Supplementary note: stepwise substitution of a 94-residue minibinder against a DUF427 domain-containing protein

The surface covered by the binder is a mixed patch of the target, a DUF427 domain-containing protein from Actinomycetota. Aromatic rings and a proline-rich loop provide its greasy parts, while acidic side chains and a polar loop near the C-terminal end provide places for charge and hydrogen bonds. The structures and binding effects described here are all computed estimates, and only experiments could confirm them.

Target sequence: MSNTIELKTHEGLVKVLIGAVVIAESESAIQLLEGNLPACFYFPPGDVSSDLLTASTAVTHCPYKGNARYWHVTVDGVTHEDIVWAYDSPILSVSPIAGYMSFYNNRVQVVGLSK

Starting binder sequence: SLPPMTEAELRAVFERVARELDFVMVSERPLVAEGDGLRLRVERMDQQGVTYYEVQLKSAGAGPGAPQYASTELRDVAEFLVEEALEQVRARRR

In the starting model, binder strand 3 ran beside target Y104, N105 and N106, and binder V50 and Y52 lay against target P38. Binder K58 paired with target D82, and the loop around binder A66 met target Y70 and W85. Each step below was compared with the template, meaning the best design up to that point.

Step 1 combined E43D, S71A and F80H. Binder E43, on strand 3, hydrogen-bonded to target Y104 and N106; S71 lay near target L37, and F80, on helix 2, near target P63. The triple variant was predicted to bind worse, and the template was kept. The model did not settle on a reliable placement, so no new contacts can be read. One possible reason is that aspartate, shorter than glutamate, reached the two target residues less well, but the three substitutions were not separated.

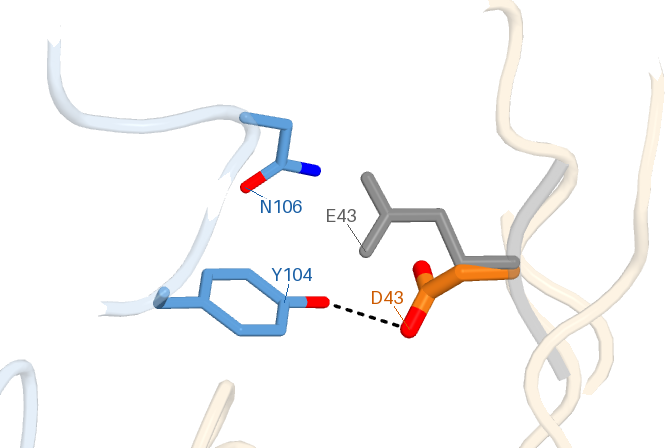
Close-up of E43D, with the old side chain in gray, the new one in orange and target residues Y104 and N106 in blue. In every panel, a dashed line is a polar contact in that particular model; only those that persist from model to model count as bonds in the text.

Step 2 combined L31M and A62R. Binder L31, on strand 2, had no steady contact with the target, and A62, in a loop, only came near target E81 and D82. Predicted affinity was higher, and the pair entered the template. M31 still touched nothing steadily, whereas R62 formed a salt bridge with target D82 and a hydrogen bond to target S56. Positive charge beside an acidic patch is the likely benefit. Binder E79 also came to rest against target M1.

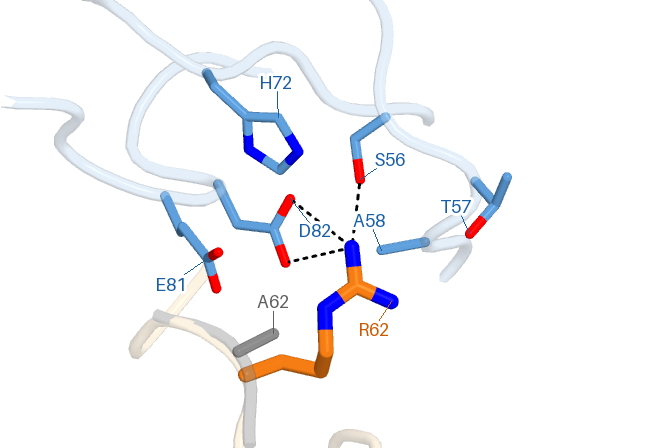
Close-up of A62R with target residues S56, T57, A58, H72, E81 and D82.

Step 3 combined A66I and E79I. The backbone of binder A66 hydrogen-bonded to target Y70 while its small side chain lay against target W85; E79, on helix 2, touched target M1. This variant was expected to be a much weaker binder, and the template stood. No dependable pose emerged. The larger isoleucine at 66 may have been too bulky for the space beside the aromatic residues, although E79I changed at the same time.

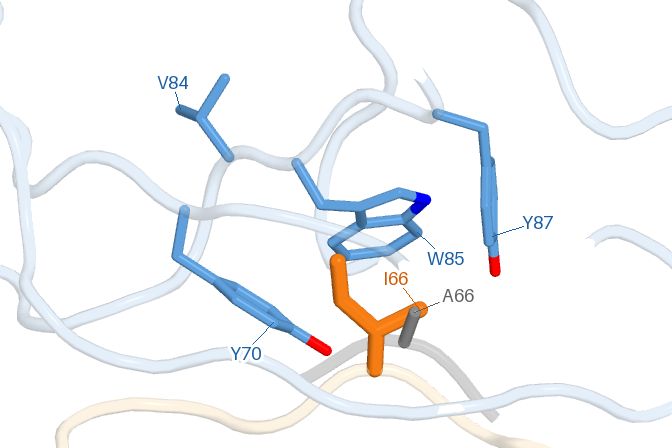
Close-up of A66I, laid onto the earlier design's pose, with target residues Y70, V84, W85 and Y87.

Step 4 combined P64R, A66G and E84R. Binder P64 lay against target Y104, A66 held its contacts with target Y70 and W85, and E84, on helix 2, touched target P63. The result was inferior by the score, and the template did not change. R64 and R84 kept their predecessors' contacts, and G66 kept the backbone hydrogen bond to Y70 but lost W85, plausibly because glycine has no side chain to offer. Binder E43 lost its hydrogen bonds to Y104 and N106, and Q47 lost its own to N106, while binder E54 gained one to Y104. The shares of the three substitutions remain unknown.

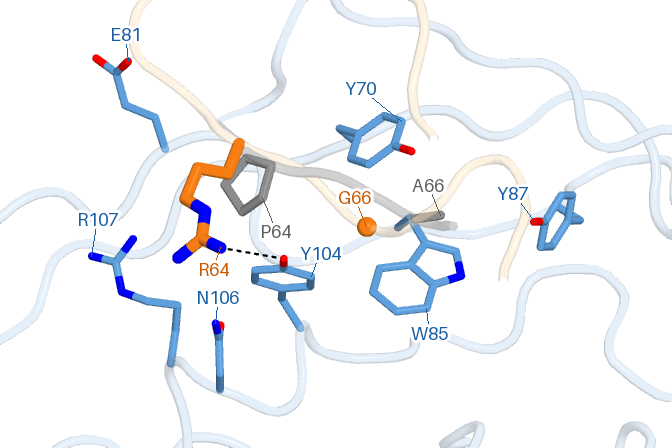
Close-up of A66G and P64R with target residues Y70, E81, W85, Y87, Y104, N106 and R107.

Step 5 combined G61K and D76S. Binder G61, in a loop, was close to target E81, and D76, on helix 2, was close to target M1, neither firmly. The pair was expected to hurt binding, and the template was retained. Neither K61 nor S76 found a steady partner. Elsewhere, binder E43 lost N106, K58 lost its packing on Y70 and P67 lost W85, while E54 gained a hydrogen bond to Y104. How the two substitutions led to these losses is not evident from the contacts.

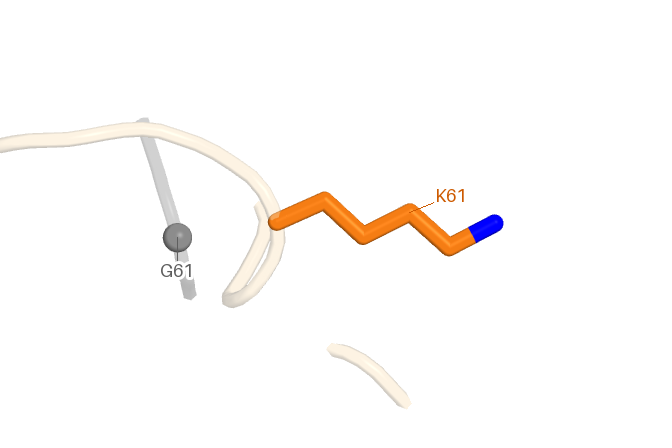
Close-up of G61K, with no target residue close enough to be drawn.

Step 6 combined E83D and R92L, both on helix 2. Binder E83 was near target M1, and R92 had no steady contact. Predicted affinity was essentially unchanged, so the template stayed. D83 and L92 made no steady contacts either, which fits a small effect at the edge of the interface. Binder E84 did lose its packing on target P63, without visible cost.

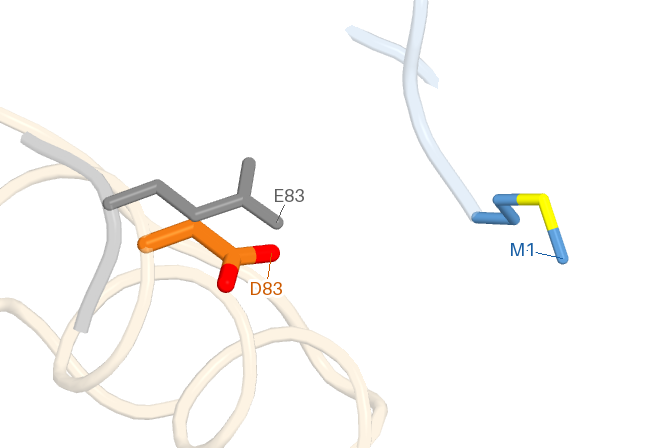
Close-up of E83D with target residue M1.

Step 7 combined Q68L and E79I. Binder Q68, on strand 5, was loosely surrounded by target T60, H61, C62, P63 and Y64; E79 again touched target M1. The variant was predicted to bind about as well as the template, which was not replaced. L68 packed on target C62, and I79 lost M1. Binder S59 gained hydrogen bonds to target V59 and Q88 gained packing on P63, but R62 lost both S56 and D82, and Y69 lost Y64. These gains and losses may have offset one another. Since E79I was tolerated here, suspicion for step 3 falls more on A66I, though the partners differed.

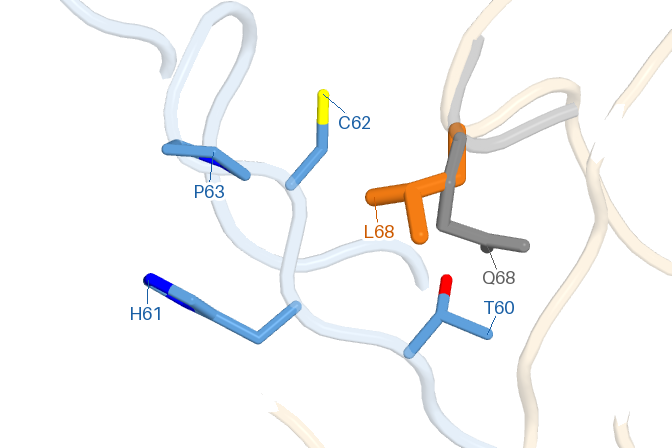
Close-up of Q68L with target residues T60, H61, C62 and P63.

Step 8 combined A66F and Q88M. Binder A66 still had its backbone bond to target Y70 and its contact with W85, and Q88, on helix 2, was near target H61 and P63. The outcome was far inferior by the score, and the template was unaffected. The binder was not placed reliably. As with isoleucine, the size of phenylalanine is a plausible problem at 66, but Q88M could have contributed.

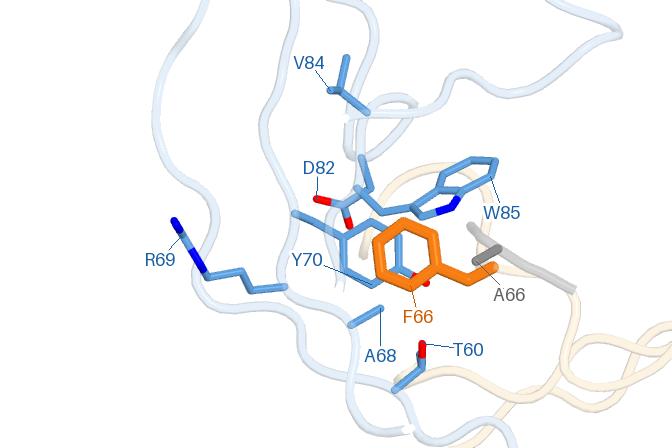
Close-up of A66F, laid onto the earlier design's pose, with target residues T60, A68, R69, Y70, D82, V84 and W85.

Step 9 combined K58S and G65W. Binder K58, on strand 4, formed a salt bridge with target D82 and packed on T60 and Y70; G65, in the neighboring loop, was close to Y70, D82, W85 and Y104. The double variant was expected to be a weaker binder, and the template remained in place. S58 made no steady contact, so the charge pairing with D82 was gone, a likely reason for the decline. W65 gained a backbone hydrogen bond to Y104, and binder P64 moved onto A58, T60 and Y70, but E43, Q47 and R62 each lost a hydrogen bond.

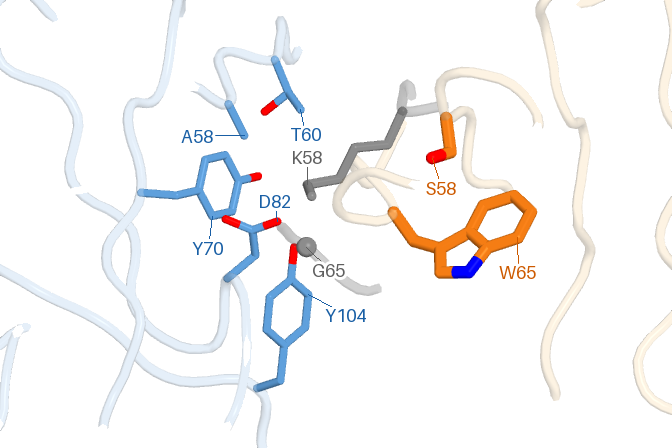
Close-up of K58S and G65W with target residues A58, T60, Y70, D82 and Y104.

Step 10 combined L57Q and A66Y. Binder L57, on strand 4, lay close to target T60 without packing firmly; A66 was as before. The pair was predicted to bind far worse and was not carried forward. The pose was again unreliable. Tyrosine is bulky like phenylalanine, and its added hydroxyl brought no apparent rescue, which is consistent with a size limit at 66. The effect of L57Q cannot be separated.

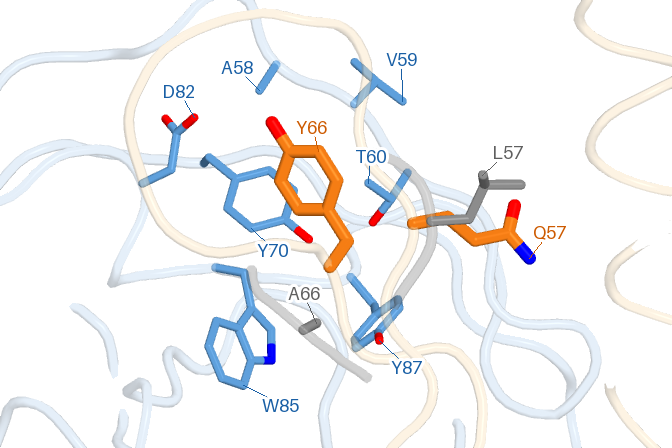
Close-up of A66Y and L57Q, laid onto the earlier design's pose, with target residues A58, V59, T60, Y70, D82, W85 and Y87.

Step 11 combined L57N and G65Y. Binder L57 was near target T60, and G65 was near target Y70, D82, W85 and Y104. Predicted affinity was much lower, leaving the template as it was. Without a trustworthy pose, the contacts cannot show whether the polar residue at 57, the large ring at 65 or the combination was responsible.

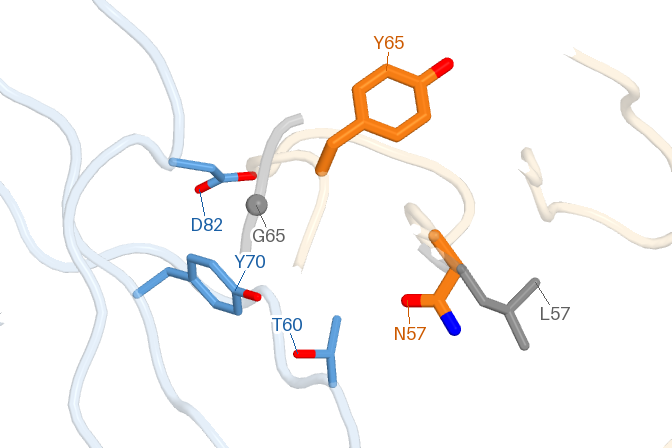
Close-up of G65Y and L57N, laid onto the earlier design's pose, with target residues T60, Y70 and D82.

Step 12 combined L57E and P64E. Binder L57 was near target T60, and P64 packed on target Y104. The variant was expected to hurt binding, and the template was kept. E57 stayed near T60, while E64 held Y104 and added a salt bridge with target R107. That apparent gain did not produce a better prediction. Binder E79 lost M1 and E84 lost P63, both away from the substituted sites, and the contacts do not clearly explain the result.

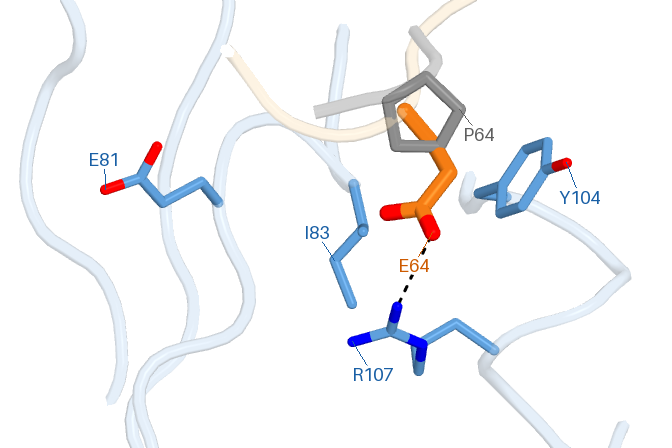
Close-up of P64E with target residues E81, I83, Y104 and R107.

Step 13 combined E43T, Y69A and F80S. Binder E43 hydrogen-bonded to target Y104 and N106, Y69 packed on M1 and Y64, and F80 packed on M1 and P63. The triple variant was predicted to be a far weaker binder, and the template held. No reliable pose was found. Removing two aromatic rings and an acidic side chain together probably stripped away useful contacts, but their separate costs are unknown.

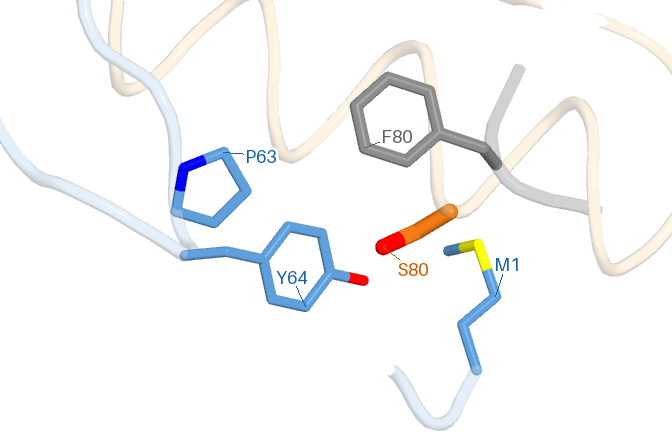
Close-up of F80S, laid onto the earlier design's pose, with target residues M1, P63 and Y64.

Step 14 combined Q47R, S59E and E84D. Binder Q47, on strand 3, packed on target P38 and N105 and hydrogen-bonded to N106; S59 had no steady contact, and E84 packed on P63. The combination was superior by the score and became the template. R47 kept P38 and N105 and exchanged the N106 bond for one to the backbone of target A39. D84 hydrogen-bonded to target Y64, E59 touched nothing steadily, and binder Q68 gained a bond to the backbone of H61. R62 lost S56 and D82, and Q48 lost P38. The new polar contacts may have outweighed these losses, with no single substitution earning the credit.

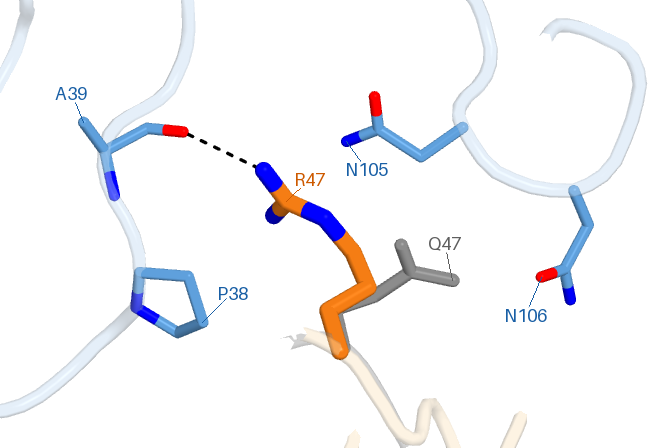
Close-up of Q47R with target residues P38, A39, N105 and N106.

Step 15 combined R47T and G63E. Binder R47 had the contacts just described, and G63, in a loop, was near target E81 and D82. This change was predicted to bind worse, so R47 and G63 stayed in the template. T47 kept only P38, consistent with its shorter side chain, while E63 packed on E81, placing two acids together. Either could have contributed. Binder A70 gained L37, but R41 and E43 lost contacts with Y104, and P64 lost I83.

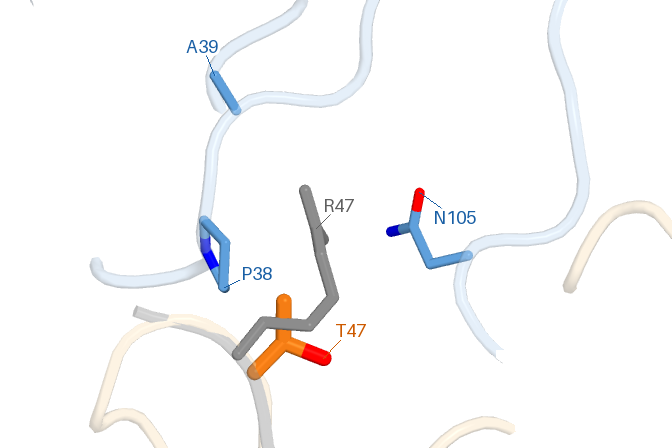
Close-up of R47T with target residues P38, A39 and N105.

Step 16 combined R47Q and A66P. Binder R47 touched target P38, N105 and the backbone of A39; A66 had its backbone bond to Y70 and its contact with W85. The variant was expected to be a much weaker binder, and the template was not altered. The whole pose shifted. P66 packed on Y70, D82, I83, W85 and Y104, but the backbone bond to Y70 was absent, a plausible part of the cost. Q47 kept only loose proximity to P38, N105 and N106. R62 regained D82 and E54 reached Y104, while R41 and E43 lost their bonds to Y104.

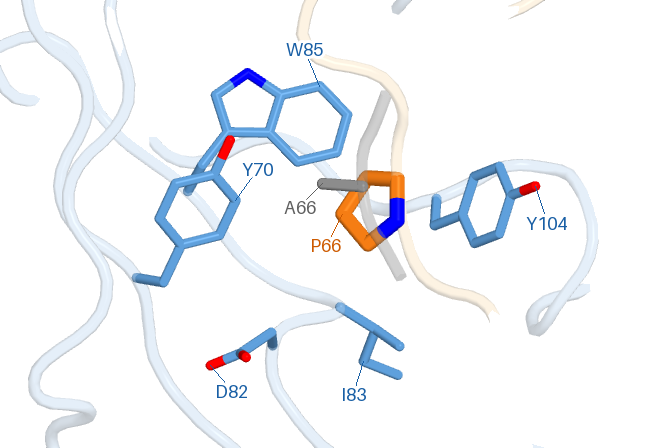
Close-up of A66P, with the old binder laid onto the new pose and target residues Y70, D82, I83, W85 and Y104.

Step 17 combined Q56R and T72D. Binder Q56, on strand 4, had no steady contact, and T72, in a loop, was near target N36 and L37. The pair was expected to help, and both substitutions were adopted. R56 packed on target Y104, where arginine's long side chain plausibly added contact with the ring, and D72 packed on L37. Binder G65 gained a backbone-to-backbone hydrogen bond with D82, Q48 regained P38, and A66 added packing on Y70. The two contributions were not isolated.

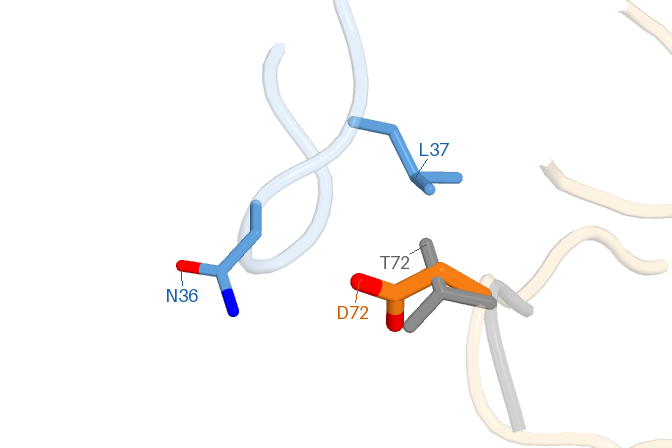
Close-up of T72D with target residues N36 and L37.

The design from step 17 was the overall best and was predicted to bind far better than the start. It carried L31M, Q47R, Q56R, S59E, A62R, T72D and E84D, and its interface was modelled with confidence. In that model, R62 hydrogen-bonded to target T57 and packed on A58.

Final binder sequence: SLPPMTEAELRAVFERVARELDFVMVSERPMVAEGDGLRLRVERMDRQGVTYYEVRLKEAGRGPGAPQYASDELRDVAEFLVEDALEQVRARRR

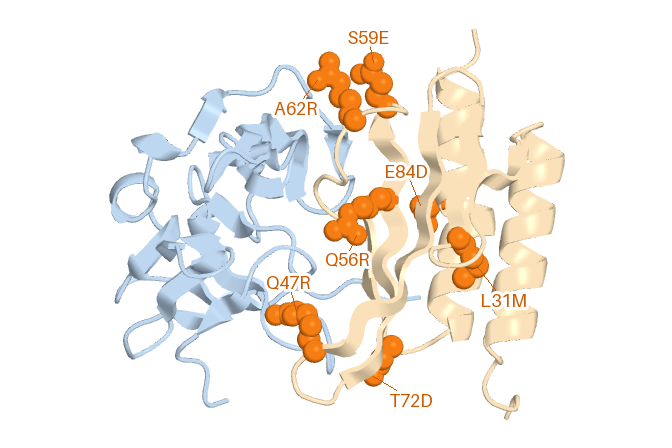
The whole final complex, with the target in pale blue, the binder in pale orange and the side chains that differ from the start as orange spheres.

Taken together, the predictions favor a binder that combines a tightly fitted loop with well-placed charge. At binder position 66 they favor a small residue, alanine, whose backbone bonds to target Y70 while its side chain meets W85. Isoleucine, phenylalanine, tyrosine and proline all came with large predicted losses and glycine with a plain one, though always alongside other substitutions. Lysine at 58 suits target D82, and losing it coincided with weaker predicted binding. Glutamate at 43 suits Y104 and N106; aspartate and threonine there both appeared in poorer combinations. Arginine at 47 can span P38, N105 and the backbone of A39, and the variants with threonine or glutamine fared worse. Arginine at 56 and 62 offers further contact with Y104 and with the loop containing T57 and A58. Aromatic residues at 69 and 80 cover M1, with Y69 also reaching Y64. The predictions advise against bulk at 66 and extra acid beside E81, and urge caution with large rings at 65, polar replacements of L57 and charged replacements of P64. Because substitutions were tested in groups, these are leads to test singly, not settled rules.